Fitting a helical minibinder to TonB

The site on this Sphingomonadaceae TonB protein posed a problem of mixed chemistry. Its loops and short helical stretches placed hydrophobic side chains among charges of both signs and exposed backbone groups, so a binder had to cover the greasy parts without stranding the polar ones. The starting point was a helical minibinder of 92 residues. Every structure and every verdict on binding here was computed, not measured.

Target: MKSQHLKTLACLSLFGTWPAMAQNTSPFGEAIKDYGGATLLTPRWLSVADYPRKALEGEISGRVVVAFDINAKGRVENCEVKSSSGHKALDVVPCRSLERKARFASPTDDAGTPQTTGGVVSVDFWIPE

Starting binder: MSPEERLASLMDELADIAKSFSERPVDEAEEQLLLAMMYAIRELGRKNPDISKTKDYVRDAIEKLKDADLDNAEDIREVFEELLDALDAVQQ

The two are predicted to dock like this:
Amino acid sequence: MKSQHLKTLACLSLFGTWPAMAQNTSPFGEAIKDYGGATLLTPRWLSVADYPRKALEGEISGRVVVAFDINAKGRVENCEVKSSSGHKALDVVPCRSLERKARFASPTDDAGTPQTTGGVVSVDFWIPE
Amino acid sequence: MSPEERLASLMDELADIAKSFSERPVDEAEEQLLLAMMYAIRELGRKNPDISKTKDYVRDAIEKLKDADLDNAEDIREVFEELLDALDAVQQ
């Protein structure tokens, strides 16, 4: 017996089954981003590739806050975890990824000389359904 | 090699491919490819993995690979195709 109730309108609006999770969201939530006046040149310095395999398989999530220096060449240095997620595997990721992959245009003084600055970011690691 | 051992070896190859992207920033197409790969890895890591769902994630990765401009795309596609075959084998 097929149920053709008006109460199934929500099911009809979903177009049946989703294709193989092509619609799934990123495992990273929106981060708090403060780059101290520097301009980020590498928008995906953090990507799905940075989610640790063991944390992904164990469905481990959390929020990490890091603070760091941005030197005059636009590279991250002296990155420190300011707030732990409670999981070391997640905690190491933002600093590592920033130091390896983030590139900035550092702010300049009145003479046009690039200056050092500091940044703070918050990264939410979460496992989409 | 047993079907389960072959599947495990291919999953290790899949994880290595995903990890190789961690050395540099990725573009939007590469991120979408990685997302499909992540869901496949996560699904097979569960206690009772849904093999059909895993195959769907791998097929999605094959589609996303077409949009990524990768020098090694054909090698990656071959791993995805072998993974589908291994997943078929463990279903039967």
């Amino acid at each position: 017996m097929k149920s053709q109730h008006l109460k199934t309108l929500a099911c009809l609006s979903l177009f049946g089954t989703w294709p193989a999770m092509a619609q799934n969201t990123s495992p990273f939530g929106e981060a708090i981003k403060d780059y101290g006046g520097a301009t980020l040149l590498t928008p995906r310095w953090l990507s799905v590739a940075d989610y640790p395999r063991k944390a992904l398989e164990g469905e481990i999530s959390g929020r990490v806050v890091v603070a760091f220096d941005i030197n005059a060449k636009g590279r991250v240095e002296n990155c420190e975890v300011k707030s732990s997620s409670g999981h070391k595997a997640l905690d190491v990721v933002p600093c590592r990824s920033l130091e390896r992959k983030a590139r900035f245009a550092s702010p300049t003084d009145d003479a046009g000389t690039p200056q050092t600055t500091g940044g703070v970011v918050s990264v939410d690691f979460w496992i989409p359904e | 090699m047993s079907p389960e051992e072959r599947l495990a070896s291919l999953m290790d190859e899949l994880a290595d491919i995903a990890k190789s992207f961690s050395e540099r920033p990725v573009d939007e197409a590469e991120e979408q490819l990685l997302l499909a790969m992540m869901y496949a890895i996560r699904e097979l890591g569960r206690k009772n993995p849904d093999i059909s769902k895993t195959k769907d994630y791998v097929r999605d990765a094959i589609e996303k690979l077409k949009d990524a401009d990768l020098d090694n795309a054909e090698d990656i596609r071959e791993v995805f195709e072998e993974l589908l075959d291994a997943l078929d084998a463990v279903q039967q």

The binder met the target with its first two helices and the adjoining loops. Each design was made from the best so far, the incumbent, and compared with it.

The first design carried Y39->L, in helix 2, and scored above the start. The tyrosine had lain against target N24 and P128 and hydrogen-bonded to the backbone of T25, whereas leucine only grazed P128. Binder M38, however, now reached target Y51, so the smaller side chain may have let the helix settle more comfortably. This became the incumbent.

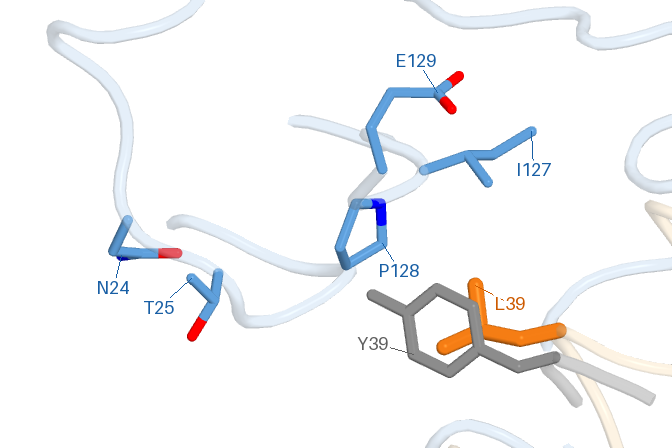
Y39->L near target N24, T25 and P128, with the old side chain gray, the new one orange and target residues blue. Only one of the repeated predictions is pictured each time, with dashes for its possible hydrogen bonds; a bond that most other predictions lack is treated as absent in the text.

With E23->V in helix 1, the modelled interface held level. A salt bridge to target R100 gave way to simple packing against the same arginine, suggesting that the charge pair was worth little. The incumbent stayed.

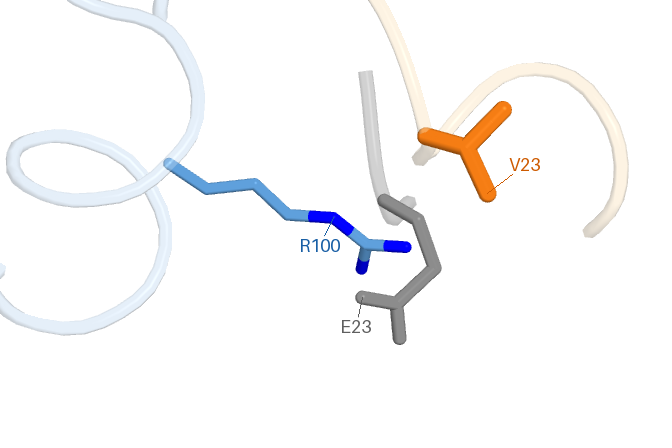
E23->V beside target R100.

The pair R46->K and Y57->L scored far below the incumbent. Binder R46, in the loop after helix 2, had formed salt bridges with target E59 and E129, which the shorter lysine hardly reached. In helix 3, Y57 lost its marginal touch on target E129, and binder M38 also came away from target P27 and Y51. The lost bridges were the likelier cause, though the swaps were not separated.

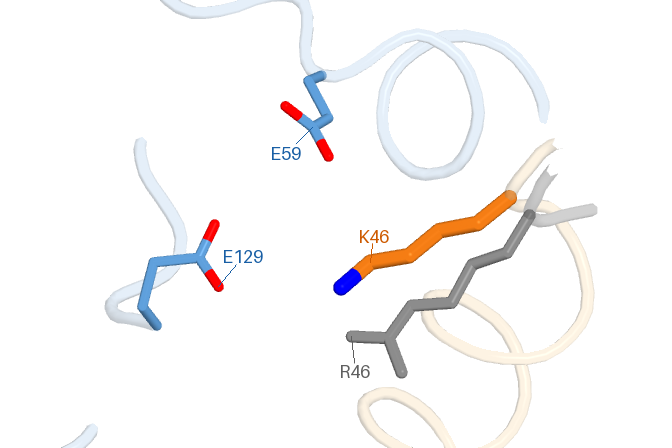
R46->K with target E59 and E129.

E31->Y, in helix 2, made the modelled interface deteriorate sharply. The glutamate had rested against target R44, S47 and V48 and hydrogen-bonded to the V48 backbone. With tyrosine, no reliable binding arrangement emerged, perhaps because a bulky ring could not reproduce that close polar fit.

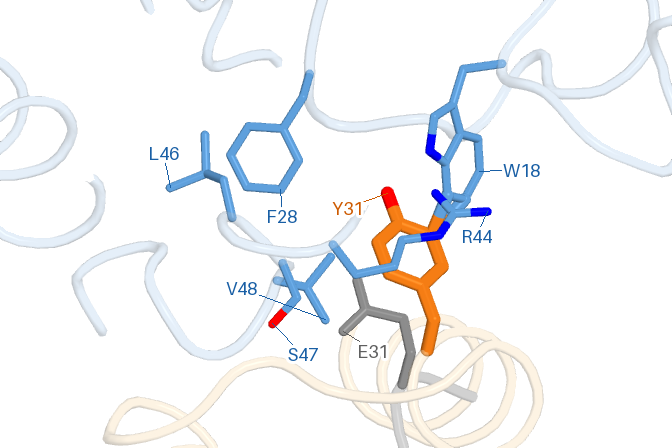
E31->Y among target residues including R44, S47 and V48.

Combining A18->V with E31->L also scored far below the incumbent. Again the complex could not be placed with confidence. Binder A18 had only brushed target A49, while leucine at 31 had no way to hydrogen-bond to target V48. Suspicion fell on losing the glutamate, although the valine could not be cleared.

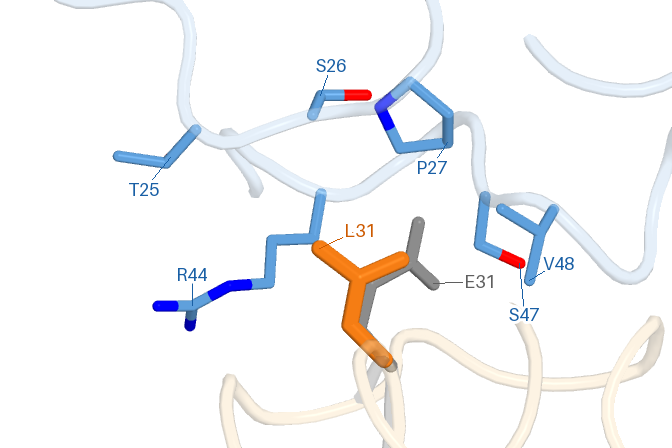
E31->L near target R44, S47 and V48.

Next came A15->Y and A18->F, both in helix 1, and the modelled interface improved. Y15 kept the alanine's packing on target R53 and added a hydrogen bond to its backbone. F18 spread across target V48, A49 and L56, a hydrophobic patch well suited to an aromatic ring. Binder R42 gained a salt bridge to target E59, while the E23 bridge and some M38 packing disappeared. Both swaps were carried forward, with the credit undivided.

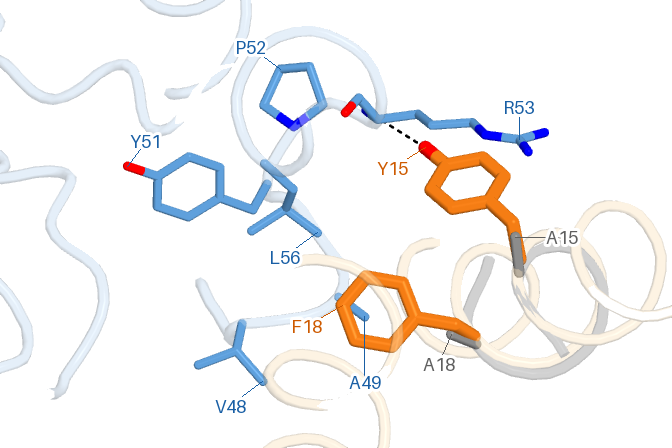
A15->Y and A18->F against target V48, A49, R53 and L56.

E28->F, early in helix 2, scored about the same as the new incumbent. The salt bridge to target R44 was lost and the ring made little contact in its place, so this charge pair also looked dispensable. The swap was not kept.

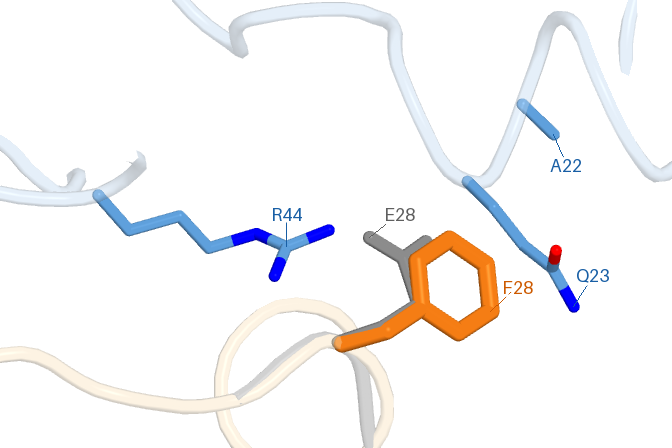
E28->F near target R44, with the old binder laid onto the new pose.

With R46->M and Y57->F, the modelled interface deteriorated. Uncharged methionine could not keep the salt bridge to target E59, and phenylalanine made no lasting contact with the target. Together with the lysine design, this pointed to a need for arginine's reach and charge at 46, but binder Y57 had changed both times.

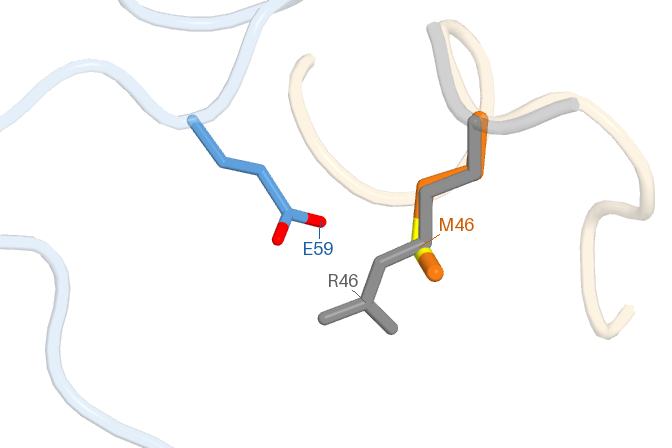
R46->M beside target E59.

The design with F18->W and E28->P fell far below the incumbent. Tryptophan retained the phenylalanine's contacts and added target Y51, while proline still touched target R44 without the salt bridge. Binder R42 lost its bridge to target E59. The larger ring may have shifted the binder, or proline may have disturbed helix 2; the contacts did not settle it.

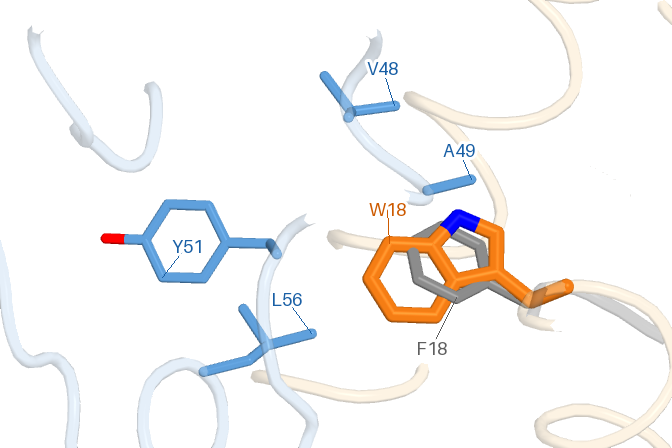
F18->W against target V48, A49, Y51 and L56, with the old binder laid onto the new pose.

Y15->P with R42->Y likewise scored far below, and yielded no trustworthy pose. Proline probably strained the middle of helix 1, besides removing the ring that lay on target R53. In helix 2, tyrosine replaced an arginine that had paired with target E59, packed on I127 and hydrogen-bonded to the P128 backbone. Either swap could have been enough.

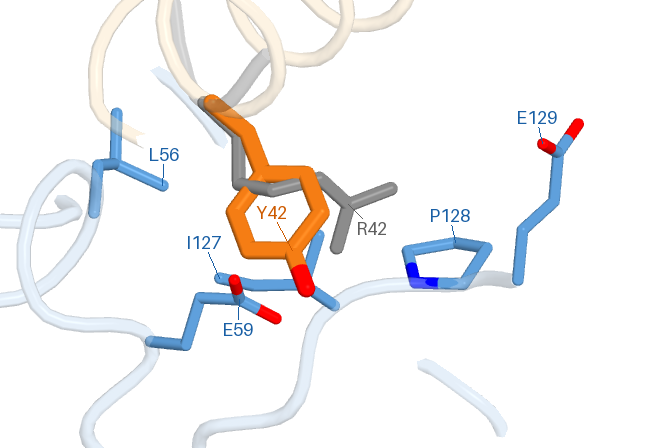
R42->Y near target E59, I127 and P128, with the variant laid onto the earlier design's pose.

The modelled interface improved with S22->A and G45->A. In helix 1, A22 preserved the serine's packing on target A49 and D50 and its backbone hydrogen bond to K101, none of which required a hydroxyl. At the end of helix 2, A45 packed on target E57, which glycine had scarcely reached. Alanine also favors helices more than either original residue, so stability may have contributed. The pair formed the new incumbent.

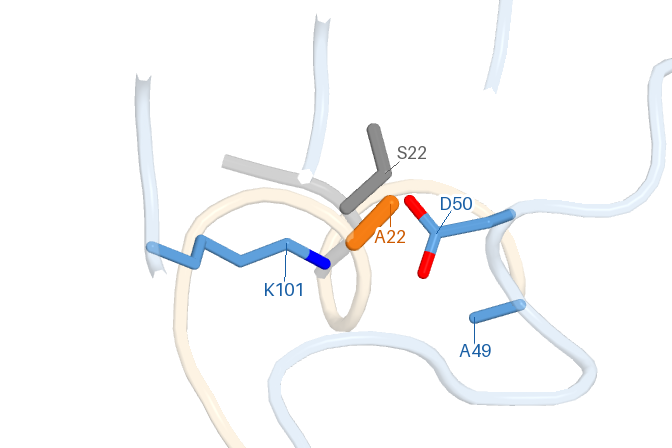
S22->A beside target A49, D50 and K101.

F18->Y scored below that incumbent. Tyrosine gained a hydrogen bond to the backbone of target V48 but lost L56, and binder Y15 lost its bond to the target R53 backbone. Accommodating the hydroxyl apparently drew the ring off part of the hydrophobic patch.

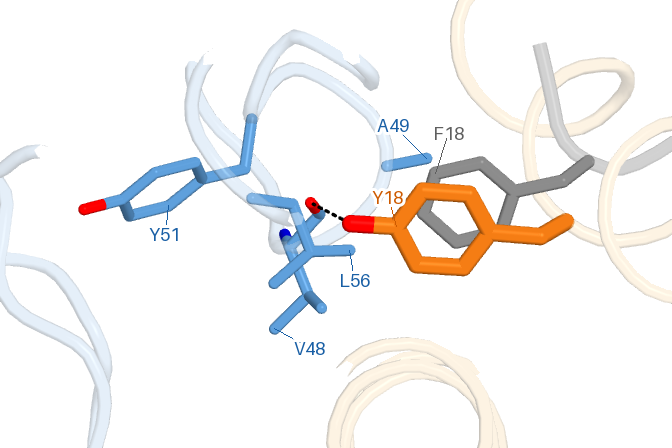
F18->Y with target V48, A49, Y51 and L56.

With F18->H the deterioration was large. The smaller, more polar ring kept target V48 and A49 but also missed L56, and binder A22 and P25 lost packing on target D50 and T42, respectively. Position 18 seemed to need a nonpolar ring spanning the patch.

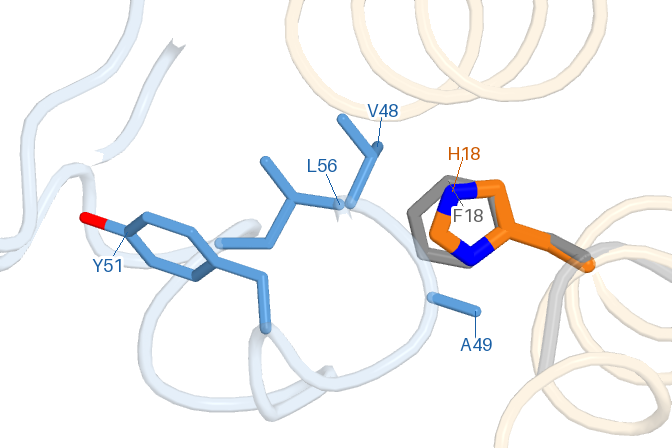
F18->H with target V48, A49, Y51 and L56.

R42->H made the modelled interface deteriorate. Histidine packed on target L56, E59 and I127, but offered E59 only a hydrogen bond where arginine had made a salt bridge. Binder F18 also lost target L56. A short, mostly neutral side chain was evidently a poorer partner for this acidic edge.

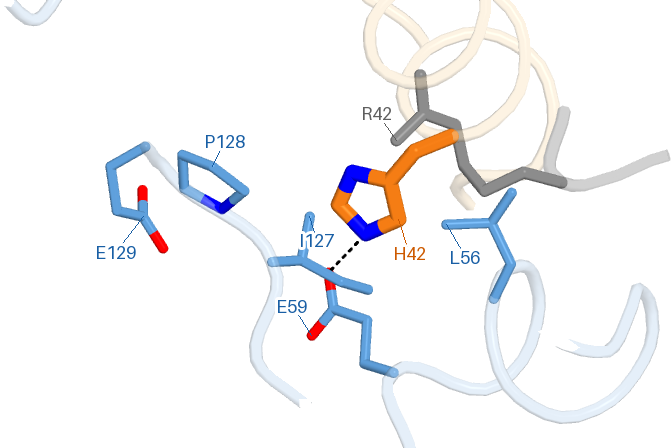
R42->H near target L56, E59 and I127.

Y15->N together with L34->Q scored far below the incumbent. Asparagine still hydrogen-bonded to target R53, and Q34, in helix 2, added bonds to the backbone of target V48 and A49, where leucine had simply packed on A49. Meanwhile binder P25 left target T42 and K101, and binder E31 left target S47. The new polar bonds probably could not repay the cost of shedding water and giving up two large, water-avoiding side chains.

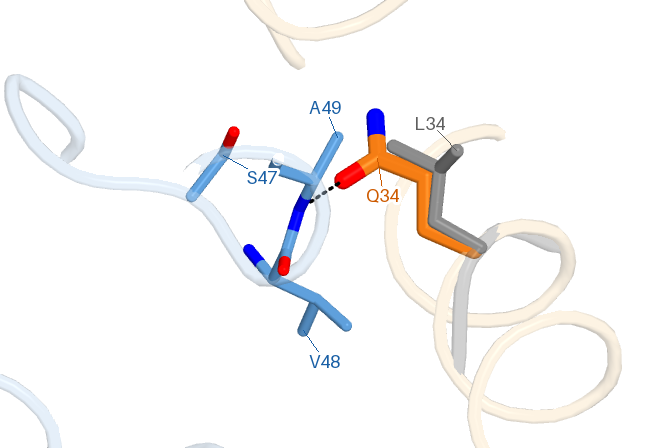
L34->Q near target S47, V48 and A49, with the old binder laid onto the new pose.

For M38->F with R42->N, the modelled interface deteriorated severely, leaving no dependable pose. The flexible methionine in helix 2 had fitted among target V48, L56 and I127, where a rigid ring might crowd, and asparagine lacked the length and charge to pair with target E59. The blame could not be apportioned.

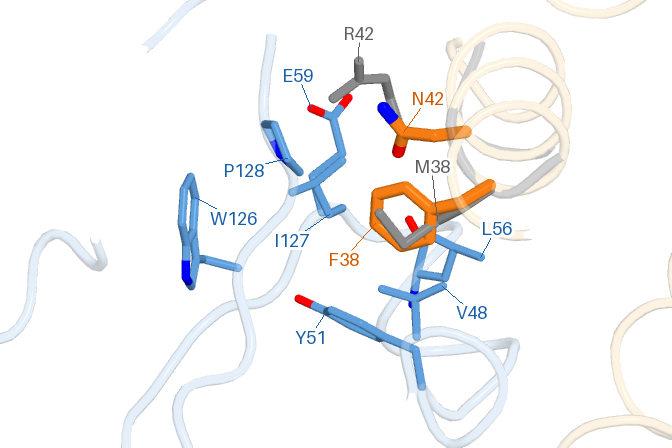
M38->F and R42->N near target V48, L56, E59 and I127, with the variant laid onto the earlier design's pose.

E31->I and L35->I scored far below the incumbent. I31 packed on target R44 but gave up S47, V48 and the backbone hydrogen bond, while position 35 remained peripheral. Every design lacking E31 had now fared badly, consistent with a need for that bond, though two β-branched residues could also have weakened helix 2.

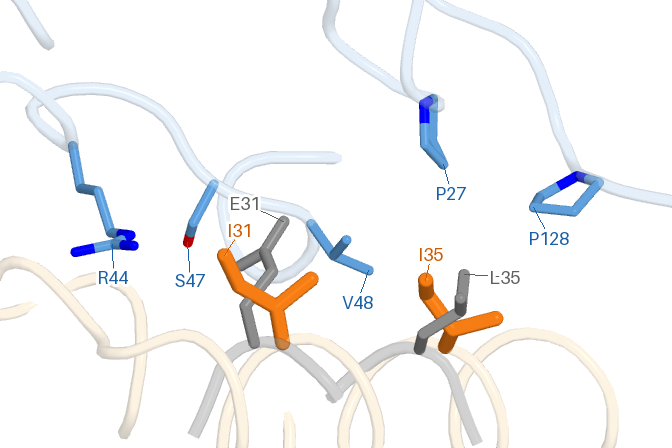
E31->I and L35->I near target R44, S47, V48 and P128.

Pairing F18->H with F21->M also landed far below. Histidine hydrogen-bonded to the backbone of target V48 but again missed L56, and binder R42 lost its bridge to target E59. In helix 1, M21 merely skimmed target A49, as F21 had. Since histidine alone had caused a large drop, it was probably sufficient here.

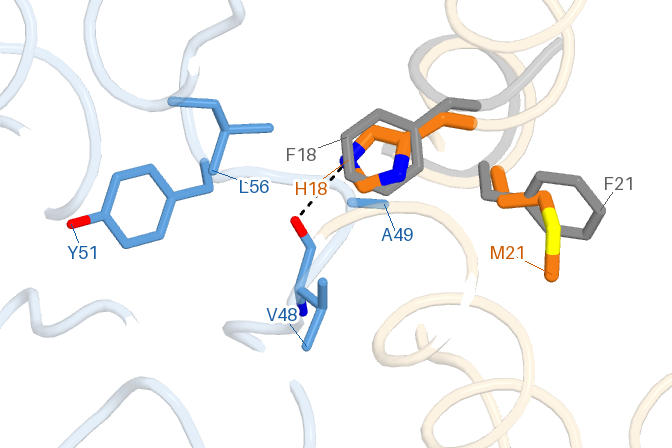
F18->H and F21->M near target V48, A49 and L56.

The best design therefore carried A15->Y, A18->F, S22->A, Y39->L and G45->A. It scored far above the start, and its interface was predicted with confidence.

Final binder: MSPEERLASLMDELYDIFKSFAERPVDEAEEQLLLAMMLAIRELARKNPDISKTKDYVRDAIEKLKDADLDNAEDIREVFEELLDALDAVQQ

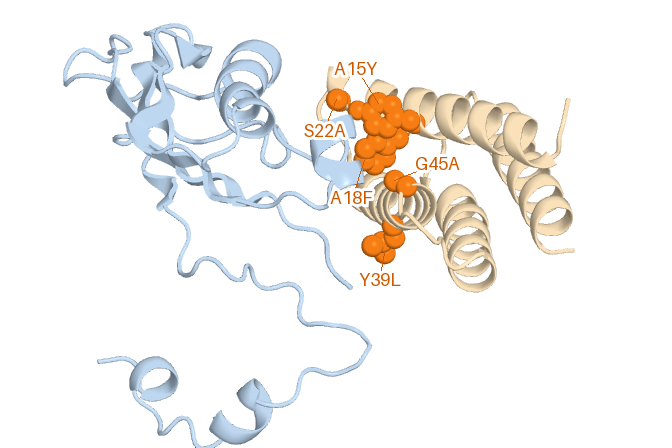
The final complex, target pale blue and binder pale orange, with side chains that differ from the start as orange spheres.

The predictions favor a binder that covers the target's V48, A49 and L56 with nonpolar side chains: phenylalanine at binder position 18, flanked by the retained L34 and M38. Around that center, they favor glutamate at 31 for the target V48 backbone, tyrosine at 15 along target R53, and arginine at 42 and probably 46 facing target E59. Alanines at 22 and 45, tested only together, and leucine at 39 suited the margins, while the binder's charges at 23 and 28 mattered little. The swaps to avoid are polar rings at 18, hydrophobic or aromatic replacements for E31, shorter or neutral residues opposite target E59 and, on less direct evidence, prolines in the contacting helices.